The target is excinuclease ABC subunit C from Sphingomonadaceae.

Target sequence: MKRAYLYIMTNKPFGTLYIGMTNTLPARIFQHKNGTGSDFCRKNGLDRLVYIEEYSSPHEAIRREKAMKAWKRRWKTDLIIKANPGWRDLWDDLNA

Starting nanobody, numbered sequentially along its chain: QVQLVESGGGLVQPGGSLRLSCAASGSTFGIISMGWYRQAPGEQRESVASMTNGIIKDYADSVKGRFTISRDNAKNTVALQMNSLKPEDTAVYYCHAERFDEGVWTDYWGQGTQVTVSS

Computed backbone of the complex, before any changes:
């Protein structure tokens, strides 16, 4: 079964949000953190992974990403707060 | 509409083990967490274990080290492995799921499965 991930990067609690999708979550987040990912993350210092959703289908992850990019900011921040109220960087949890 | 169906409950002696399973059917799009609550007679329903974002596991202090939440190989299924069971674990165990989509939070509950720990 092929797994796909929707994720959100930020620079700080309630900061600027970047929504992405990948099938190789640790590798992609590493790219964002070292400046070789998206230009948007690099230019805005978005190096904190604050939200993840796992899907068993890339199609579902893409559908969710497109929907979420059109959401009100409040809906995105509400989702992050529910799942990760401390806005912790989830990077270390990926290897647990 | 999501339906949650629990299985695996029963009667077991102290120190024994049980494995609960919960299968979700229907539309599971936007579900961000699944987990287990329990309710003993005369008590409020309490969280036991949850898995959020497919990665983050959280456990009640009273079950840490004894219970393990996991995702089963079957699609949209969560399991709770309960080891070293104590009489205090006797309760009805409910599967729980949370969905968030377009500003709306929705909770789903199973009908519950009885776990009884008694000699």
């Amino acid at each position: 079964m092929k797994r796909a991930y929707l994720y959100i990067m930020t620079n700080k609690p309630f900061g600027t949000l970047y929504i992405g999708m990948t099938n190789t979550l640790p590798a992609r987040i590493f790219q964002h953190k070292n400046g070789t990912g998206s230009d948007f993350c690099r230019k805005n210092g978005l190096d904190r992974l604050v939200y993840i959703e796992e899907y068993s289908s890339p199609h579902e992850a893409i559908r969710r990403e497109k929907a979420m990019k059109a959401w009100k900011r409040r809906w995105k921040t509400d989702l992050i707060i529910k799942a990760n109220p401390g806005w912790r960087d989830l990077w270390d949890d990926l290897n647990a | 509409q999501v339906q949650l169906v629990e299985s695996g409950g029963g009667l077991v002696q102290p120190g024994g083990s049980l494995r609960l399973s919960c299968a979700a059917s229907g539309s599971t799009f936007g579900i961000i967490s699944m987990g287990w609550y329990r309710q003993a007679p005369g008590e409020q329903r309490e969280s036991v274990a949850s898995m959020t974002n497919g990665i983050i596991k959280d456990y009640a202090d009273s079950v840490k080290g004894r219970f393990t939440i996991s995702r089963d190989n079957a699609k949209n299924t969560v399991a709770l492995q309960m080891n070293s069971l104590k009489p205090e674990d006797t309760a009805v165990y409910y599967c729980h799921a949370e969905r968030f989509d377009e500003g709306v939070w929705t909770d789903y509950w199973g009908q519950g499965t009885q776990v009884t720990v008694s000699s």

Every structure here, and every gain, loss or tie, is computed rather than measured.

Trial 1 changes the binder's N to I at position 53, F to H at 100 and D to Y at 101. N53 hydrogen-bonds to the backbone of target I52, F100 lies against target W71, W75 and L79, and D101 forms a salt bridge with target R64. Put simply, the changes are predicted to make the binder stick less tightly, so the starting design remains the parent. No reliable pose emerges to show which change is responsible.

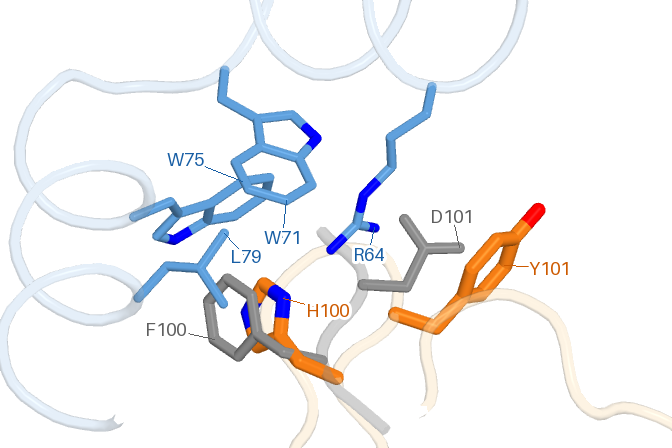
F to H at 100 and D to Y at 101, old side chains gray and new orange, with target R64, W71, W75 and L79 in blue. Here and below, any dashes link polar atoms that lie close in one sampled model; only those that persist from model to model count as bonds in the text.

Trial 2 changes F to Y at position 100, W to L at 105 and D to E at 107, all in CDR3. F100 occupies the target's tryptophan patch, W105 rests on target L79 and K82, and D107 has no lasting contact. With these changes built in, the target is expected to find a far tighter partner, which becomes the parent. Y100 keeps the ring's packing and adds a hydrogen bond to the backbone of target W75. L105 touches only K82, and E107 stays free. The added bond or the smaller residue at 105 may help, but neither is isolated.

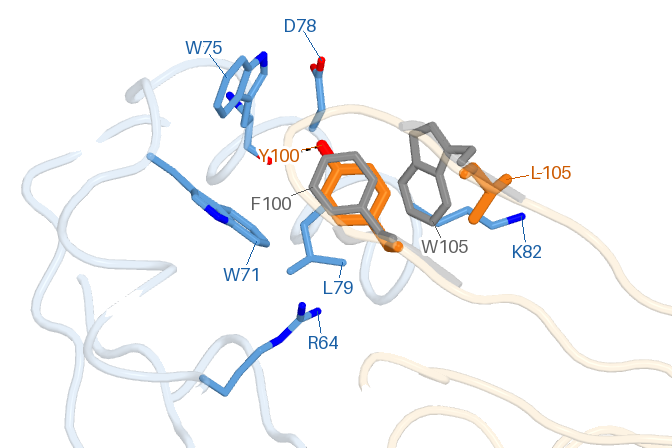
F to Y at 100 and W to L at 105, near target W75, L79 and K82.

Trial 3 changes I to D at position 56, Y to H at 100 and G to L at 103. I56 meets target L90, Y100 sits by the tryptophans, and G103 grazes target W75. This variant is predicted to bind less tightly than the parent and is dropped. It docks differently, with H100 at target E65 and K69, L103 on target M21, and D56 without a steady partner. Making hydrophobic contact sites more polar plausibly undermines the original pose.

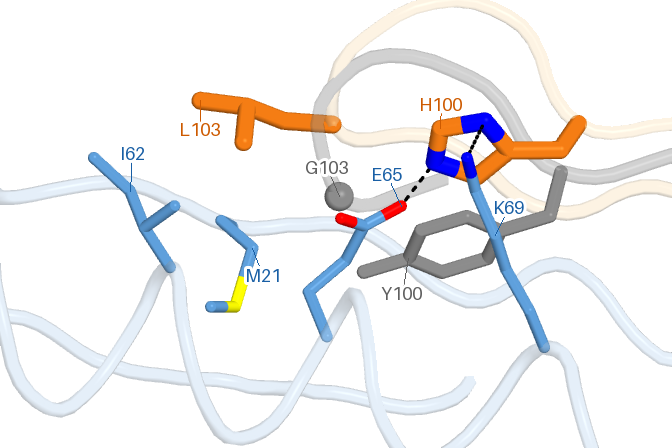
Y to H at 100 and G to L at 103, near target M21, E65 and K69, with the parent laid onto the new pose.

Trial 4 changes I to L at position 32, G to N at 103 and L to Y at 105. I32 contacts target L79 and K82, G103 skims W75, and L105 leans on K82. Predicted binding after these changes is greatly reduced, and the parent stays. The variant has no dependable pose, so contacts cannot explain the loss.

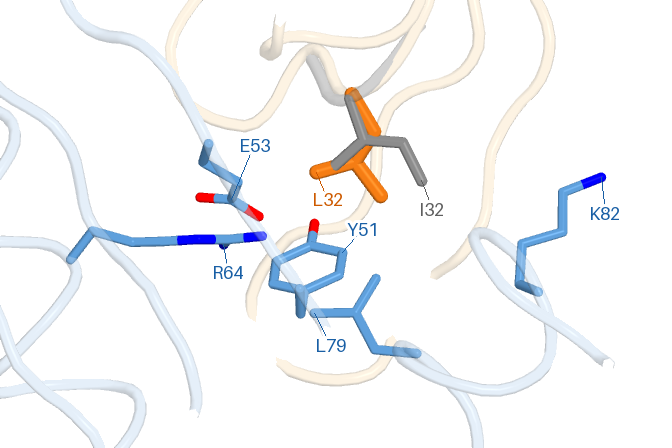
I to L at 32, laid onto the parent's pose near target Y51, L79 and K82.

Trial 5 changes only F to Y at position 29, in CDR1, where the ring lies against target Y55, E60, R63 and R64. The added hydroxyl is predicted to make the binder stick more tightly, and Y29 is carried forward. Its packing narrows to R63 and R64, while the backbone of binder G30 gains a hydrogen bond to target Y55. Tyrosine may suit these charged surroundings and settle the loop, even though binder R71 now approaches the like-charged target R3.

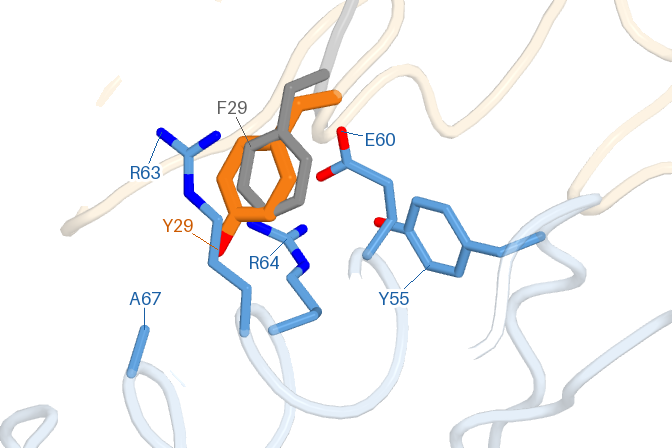
F to Y at 29, among target Y55, E60, R63 and R64.

Trial 6 changes Y to F at positions 29 and 100, and E to Q at 98. Y29 rests on target R63 and R64, Y100 bonds to the backbone of target W75, and E98 pairs with target K82. The target is expected to find this a looser partner, so the parent stands. Both rings still pack, but the Y100 hydroxyl bond and the salt bridge disappear, as do hydrogen bonds from binder G30 and N53 to target Y55 and Y51. These polar losses may share the blame.

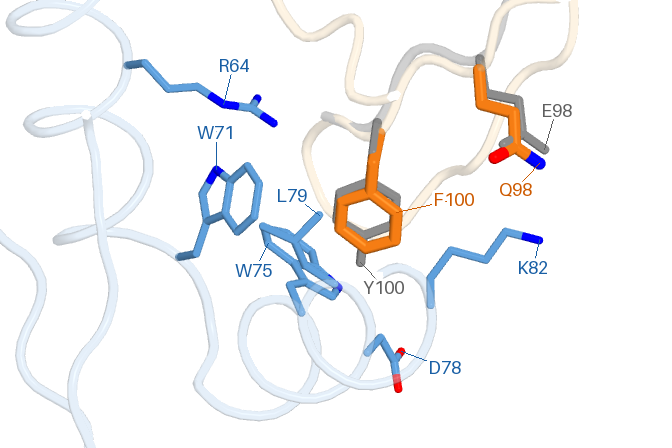
Y to F at 100 and E to Q at 98, near target W75, D78 and K82.

Trial 7 changes Y to F at positions 29 and 100, now with E to P at 102. The tyrosines sit as before, and E102 lies on target W71 and W75. This variant is modelled as binding far less tightly than the parent and is discarded. P102 still meets both tryptophans, but target R64 loses its bond to the backbone at binder position 100 and its salt bridge with D101. Proline restricts backbone shape and may bend CDR3 away from that arginine.

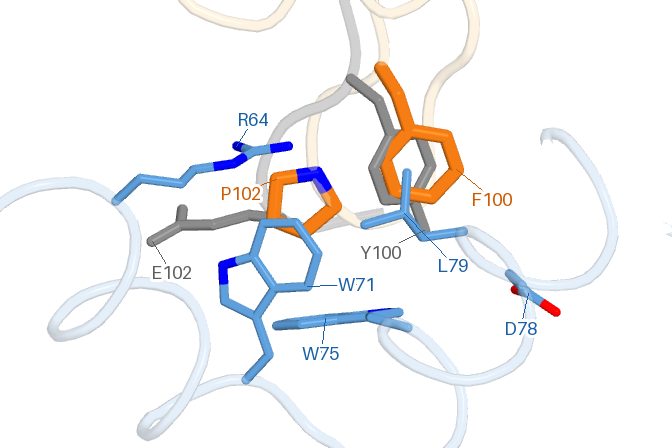
Y to F at 100 and E to P at 102, near target R64, W71 and W75.

Trial 8 changes Y to G at positions 29 and 100, and T to V at 52. Y29 covers target R63 and R64, Y100 contacts target W71 and L79, and T52 touches target A83. Computed binding falls sharply, leaving the parent in place. No credible pose is found. Glycine removes each ring's packing surface and loosens the loops, a likely cost, though the valine's share is unknown.

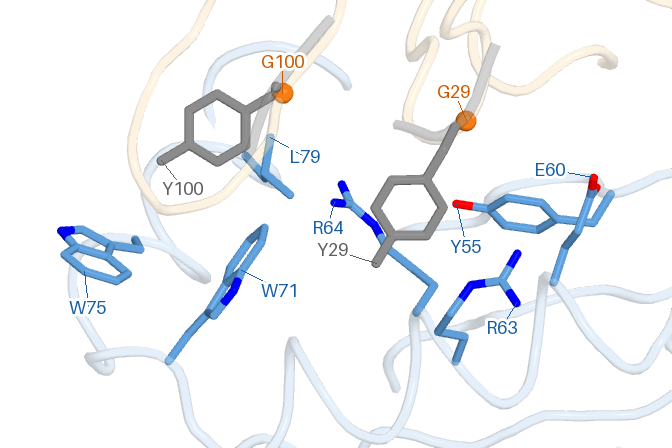
Y to G at 29 and 100, near target R63, R64, W71 and L79.

Trial 9 changes I to V at positions 55 and 56, and Y to F at 100. The isoleucines meet target I52 and L90 respectively, while Y100 bonds to the backbone of target W75. Together the changes are predicted to weaken the binder's hold, and none is kept. V55 still reaches I52, but V56 only brushes target R88, L90 and D93, and F100 packs without the hydroxyl bond. Shorter reach at 56 may contribute.

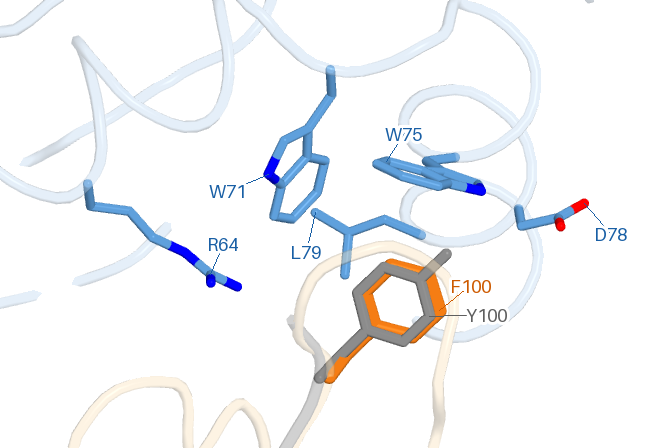
Y to F at 100, among target W71, W75, D78 and L79.

Trial 10 changes T to I at position 28, T to S at 52 and N to A at 53. T28 has no stable contact, T52 touches target A83, and N53 hydrogen-bonds to target Y51 and I52. With these changes, the target is expected to gain a tighter partner, and this becomes the parent. I28 reaches target Y55, S52 bonds to the backbone of A83, and binder A53 and G54 pair backbone to backbone with I52. Binder I55 moves onto target L90 and D93. Smaller side chains probably let CDR2 lie along the target's strand, although I28 may also help.

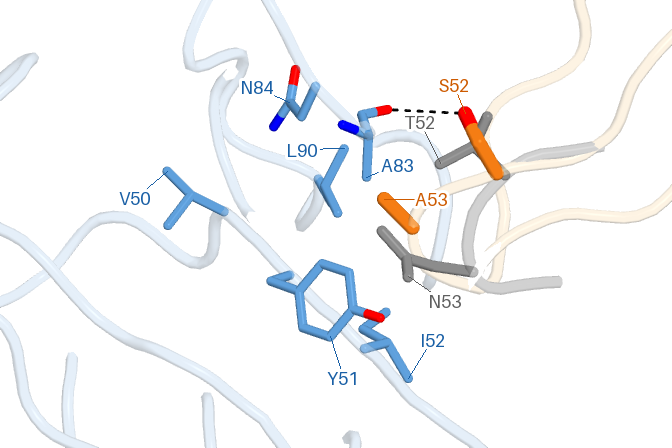
N to A at 53 and T to S at 52, near target Y51, I52 and A83, with the earlier binder laid onto the new pose.

Trial 11 changes I to M at position 55, Y to F at 100 and D to Q at 101. I55 lies on target L90, D93 and L94, Y100 bonds to target W75, and D101 pairs with target R64. The variant is predicted to bind less tightly than the parent, which is retained. M55 loses L90, F100 lacks the hydroxyl bond, Q101 only grazes R64 and W71, and binder A53 loses its backbone pairing. Neutral glutamine cannot replace the salt bridge, one plausible cause.

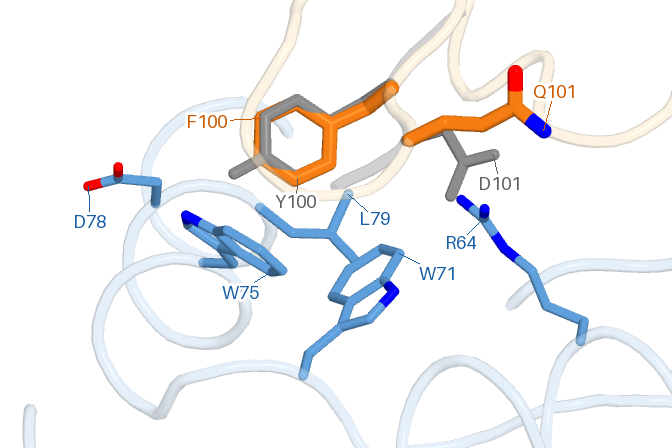
Y to F at 100 and D to Q at 101, near target R64, W71 and W75.

Trial 12 changes I to T at position 56, G to E at 103 and L to F at 105. I56 contacts target N84 and L90, G103 skims W75, and L105 rests on K82. Predicted binding is much reduced, so the parent stays. E103 gains a salt bridge with target R74 and F105 keeps K82, but T56 hardly reaches the target, and binder I28, S52 and A53 all lose packing. A new charge pair apparently cannot offset loosening elsewhere.

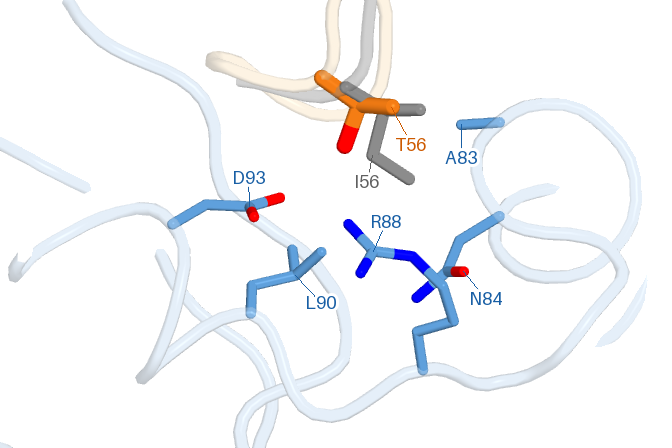
I to T at 56, near target N84, R88, L90 and D93.

Trial 13 changes I to F at position 32, M to I at 34 and E to D at 98. I32 touches target L79, M34 has no steady partner, and E98 forms a salt bridge with target K82. Put simply, the binder is predicted to stick more tightly, and all three changes enter the parent. F32 spans target Y51, L79, K82 and A83, while I34 and D98 make no lasting contact. Binder Y100 switches its hydrogen bond from target W75 to D78. The larger ring at 32 likely fills spare room, and the gain comes despite the lost salt bridge.

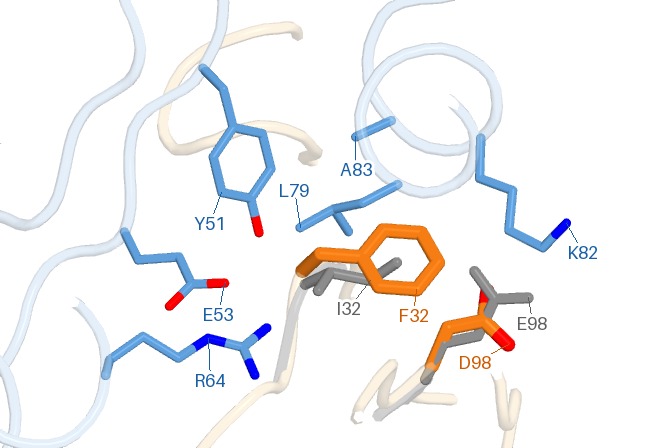
I to F at 32 and E to D at 98, near target Y51, L79, K82 and A83.

Trial 14 changes Y to F at position 100 alone. Y100 nestles among target W71, W75, D78, L79 and K82, hydrogen-bonding to D78. The target is expected to find an essentially unchanged partner, and the parent keeps tyrosine. F100 preserves the packing and the backbone bond to target R64. The hydroxyl therefore seems dispensable in this parent, which cautions against blaming it for earlier losses involving several changes.

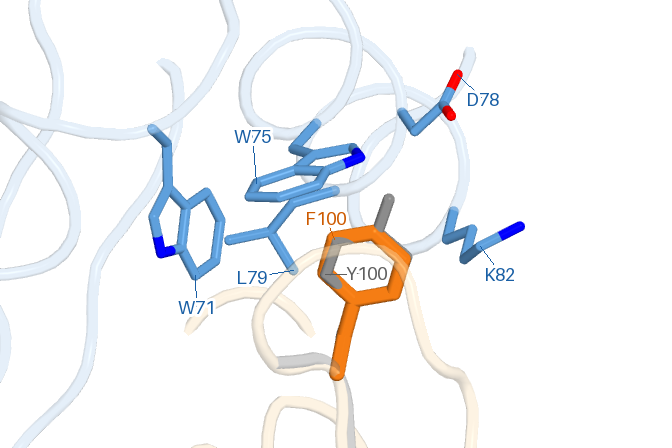
Y to F at 100, among target W71, W75, D78, L79 and K82.

Trial 15 changes I to E at position 28, F to K at 32 and I to Y at 55. I28 touches target Y55, F32 sits by target Y51 and L79, and I55 lies along target L90, D93 and L94. This variant is computed to bind far less tightly than the parent and is rejected. Its pose is unresolved, but placing charges at hydrophobic contacts is a likely penalty.

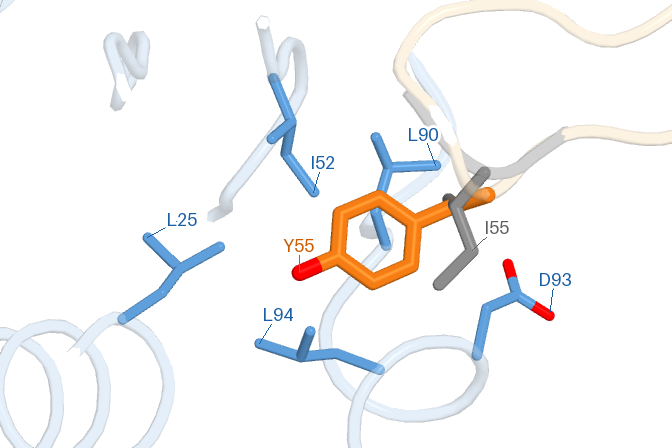
I to Y at 55, laid onto the parent's pose near target L90, D93 and L94.

Trial 16 changes D to Y at position 101, G to S at 103 and L to E at 105. The old residues respectively pair with target R64, brush W75 and lean on K82. Binding after these changes is predicted to decline, and the parent holds. S103 settles against W75 and E105 forms a salt bridge with K82, but Y101 makes only glancing contact. As in trial 11, losing the charge pair with R64 may be the cost.

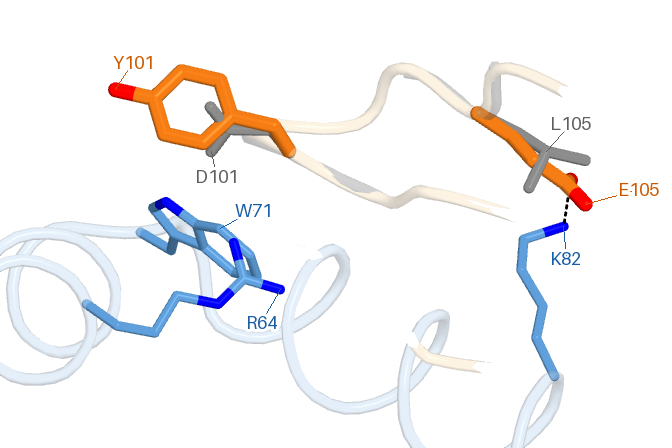
D to Y at 101 and L to E at 105, near target R64, W71 and K82.

Trial 17 changes only A to F at position 53. A53 touches target Y51 and A83 and pairs with the backbone of I52. The change is predicted to make the binder stick less tightly, so alanine stays. F53 reaches further, to target N84 and L90, but binder S52 loses its hold on A83 and G54 its backbone bond to I52. The ring probably props CDR2 away from the strand, sacrificing its neighbours' hydrogen bonds.

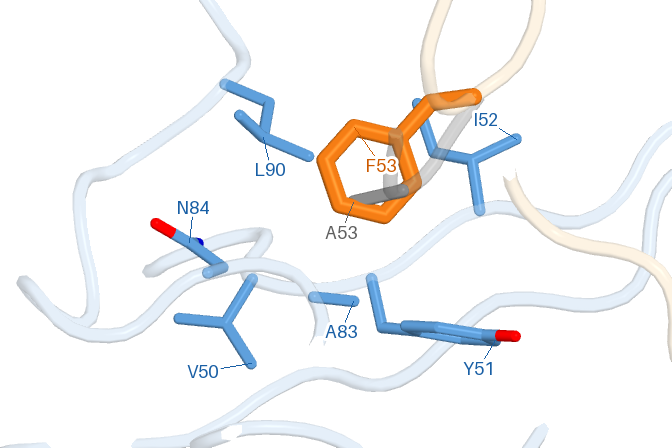
A to F at 53, among target Y51, I52, A83, N84 and L90.

Trial 18 changes Y to F at position 29, G to K at 54 and G to T at 103. Y29 lies on target R63 and R64, G54 pairs with target I52, and G103 grazes target W75. The target is expected to find this a far looser partner, and the parent is kept. No trustworthy pose shows why, though either glycine may permit a backbone shape that other residues resist.

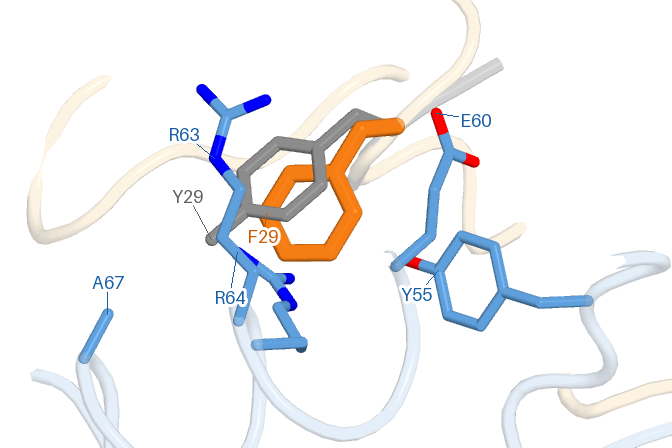
Y to F at 29, laid onto the parent's pose near target Y55, R63 and R64.

Trial 19 changes I to M at position 56, which contacts target N84 and L90. The variant is predicted to bind about as tightly as the parent, so isoleucine remains. M56 touches the same residues, suggesting that another hydrophobic side chain with enough reach can serve.

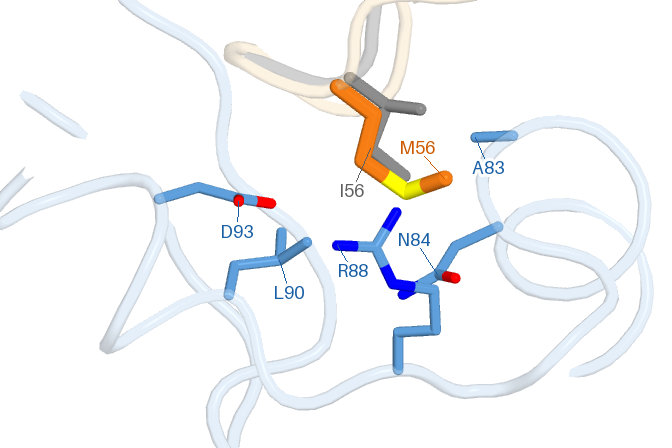
I to M at 56, near target N84 and L90.

The best design is the parent from trial 13, with a confidently modelled interface and far tighter predicted binding than the start: QVQLVESGGGLVQPGGSLRLSCAASGSIYGIFSIGWYRQAPGEQRESVASMSAGIIKDYADSVKGRFTISRDNAKNTVALQMNSLKPEDTAVYYCHADRYDEGVLTEYWGQGTQVTVSS

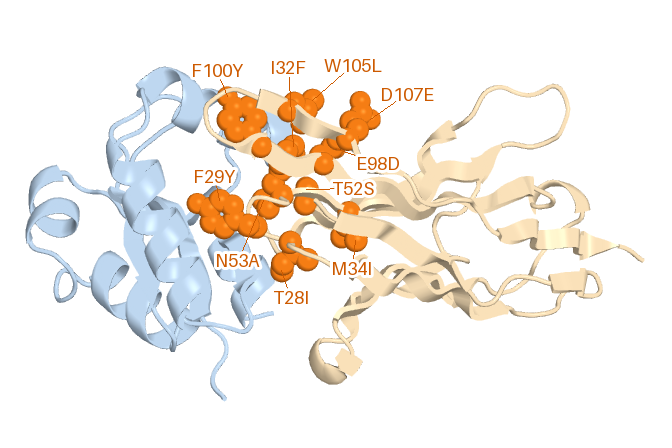
The final complex, target pale blue and binder pale orange, with side chains that differ from the start as orange spheres.

The predictions favor a binder that engages this target with all three loops. In CDR1, they prefer tyrosine at 29 against target R63 and R64. Phenylalanine at 32, by target Y51 and L79, and isoleucine at 28, on target Y55, also appear useful, though both arrive with other changes. In CDR2, they favor small residues at 52 to 54, allowing backbone pairing with target I52, followed by sizeable aliphatic side chains at 55 and 56 near target L90. In CDR3, they favor tyrosine or phenylalanine at 100 against target W71, W75 and L79, and aspartate at 101 opposite R64, with leucine at 105 adequate beside K82.

The clearest thing to avoid is a bulky ring at 53. Combined changes also argue, less directly, against charges at 28 and 32, short or polar residues at 56, histidine or glycine at 100, a neutral residue at 101, proline at 102, and replacing the glycines at 54 and 103.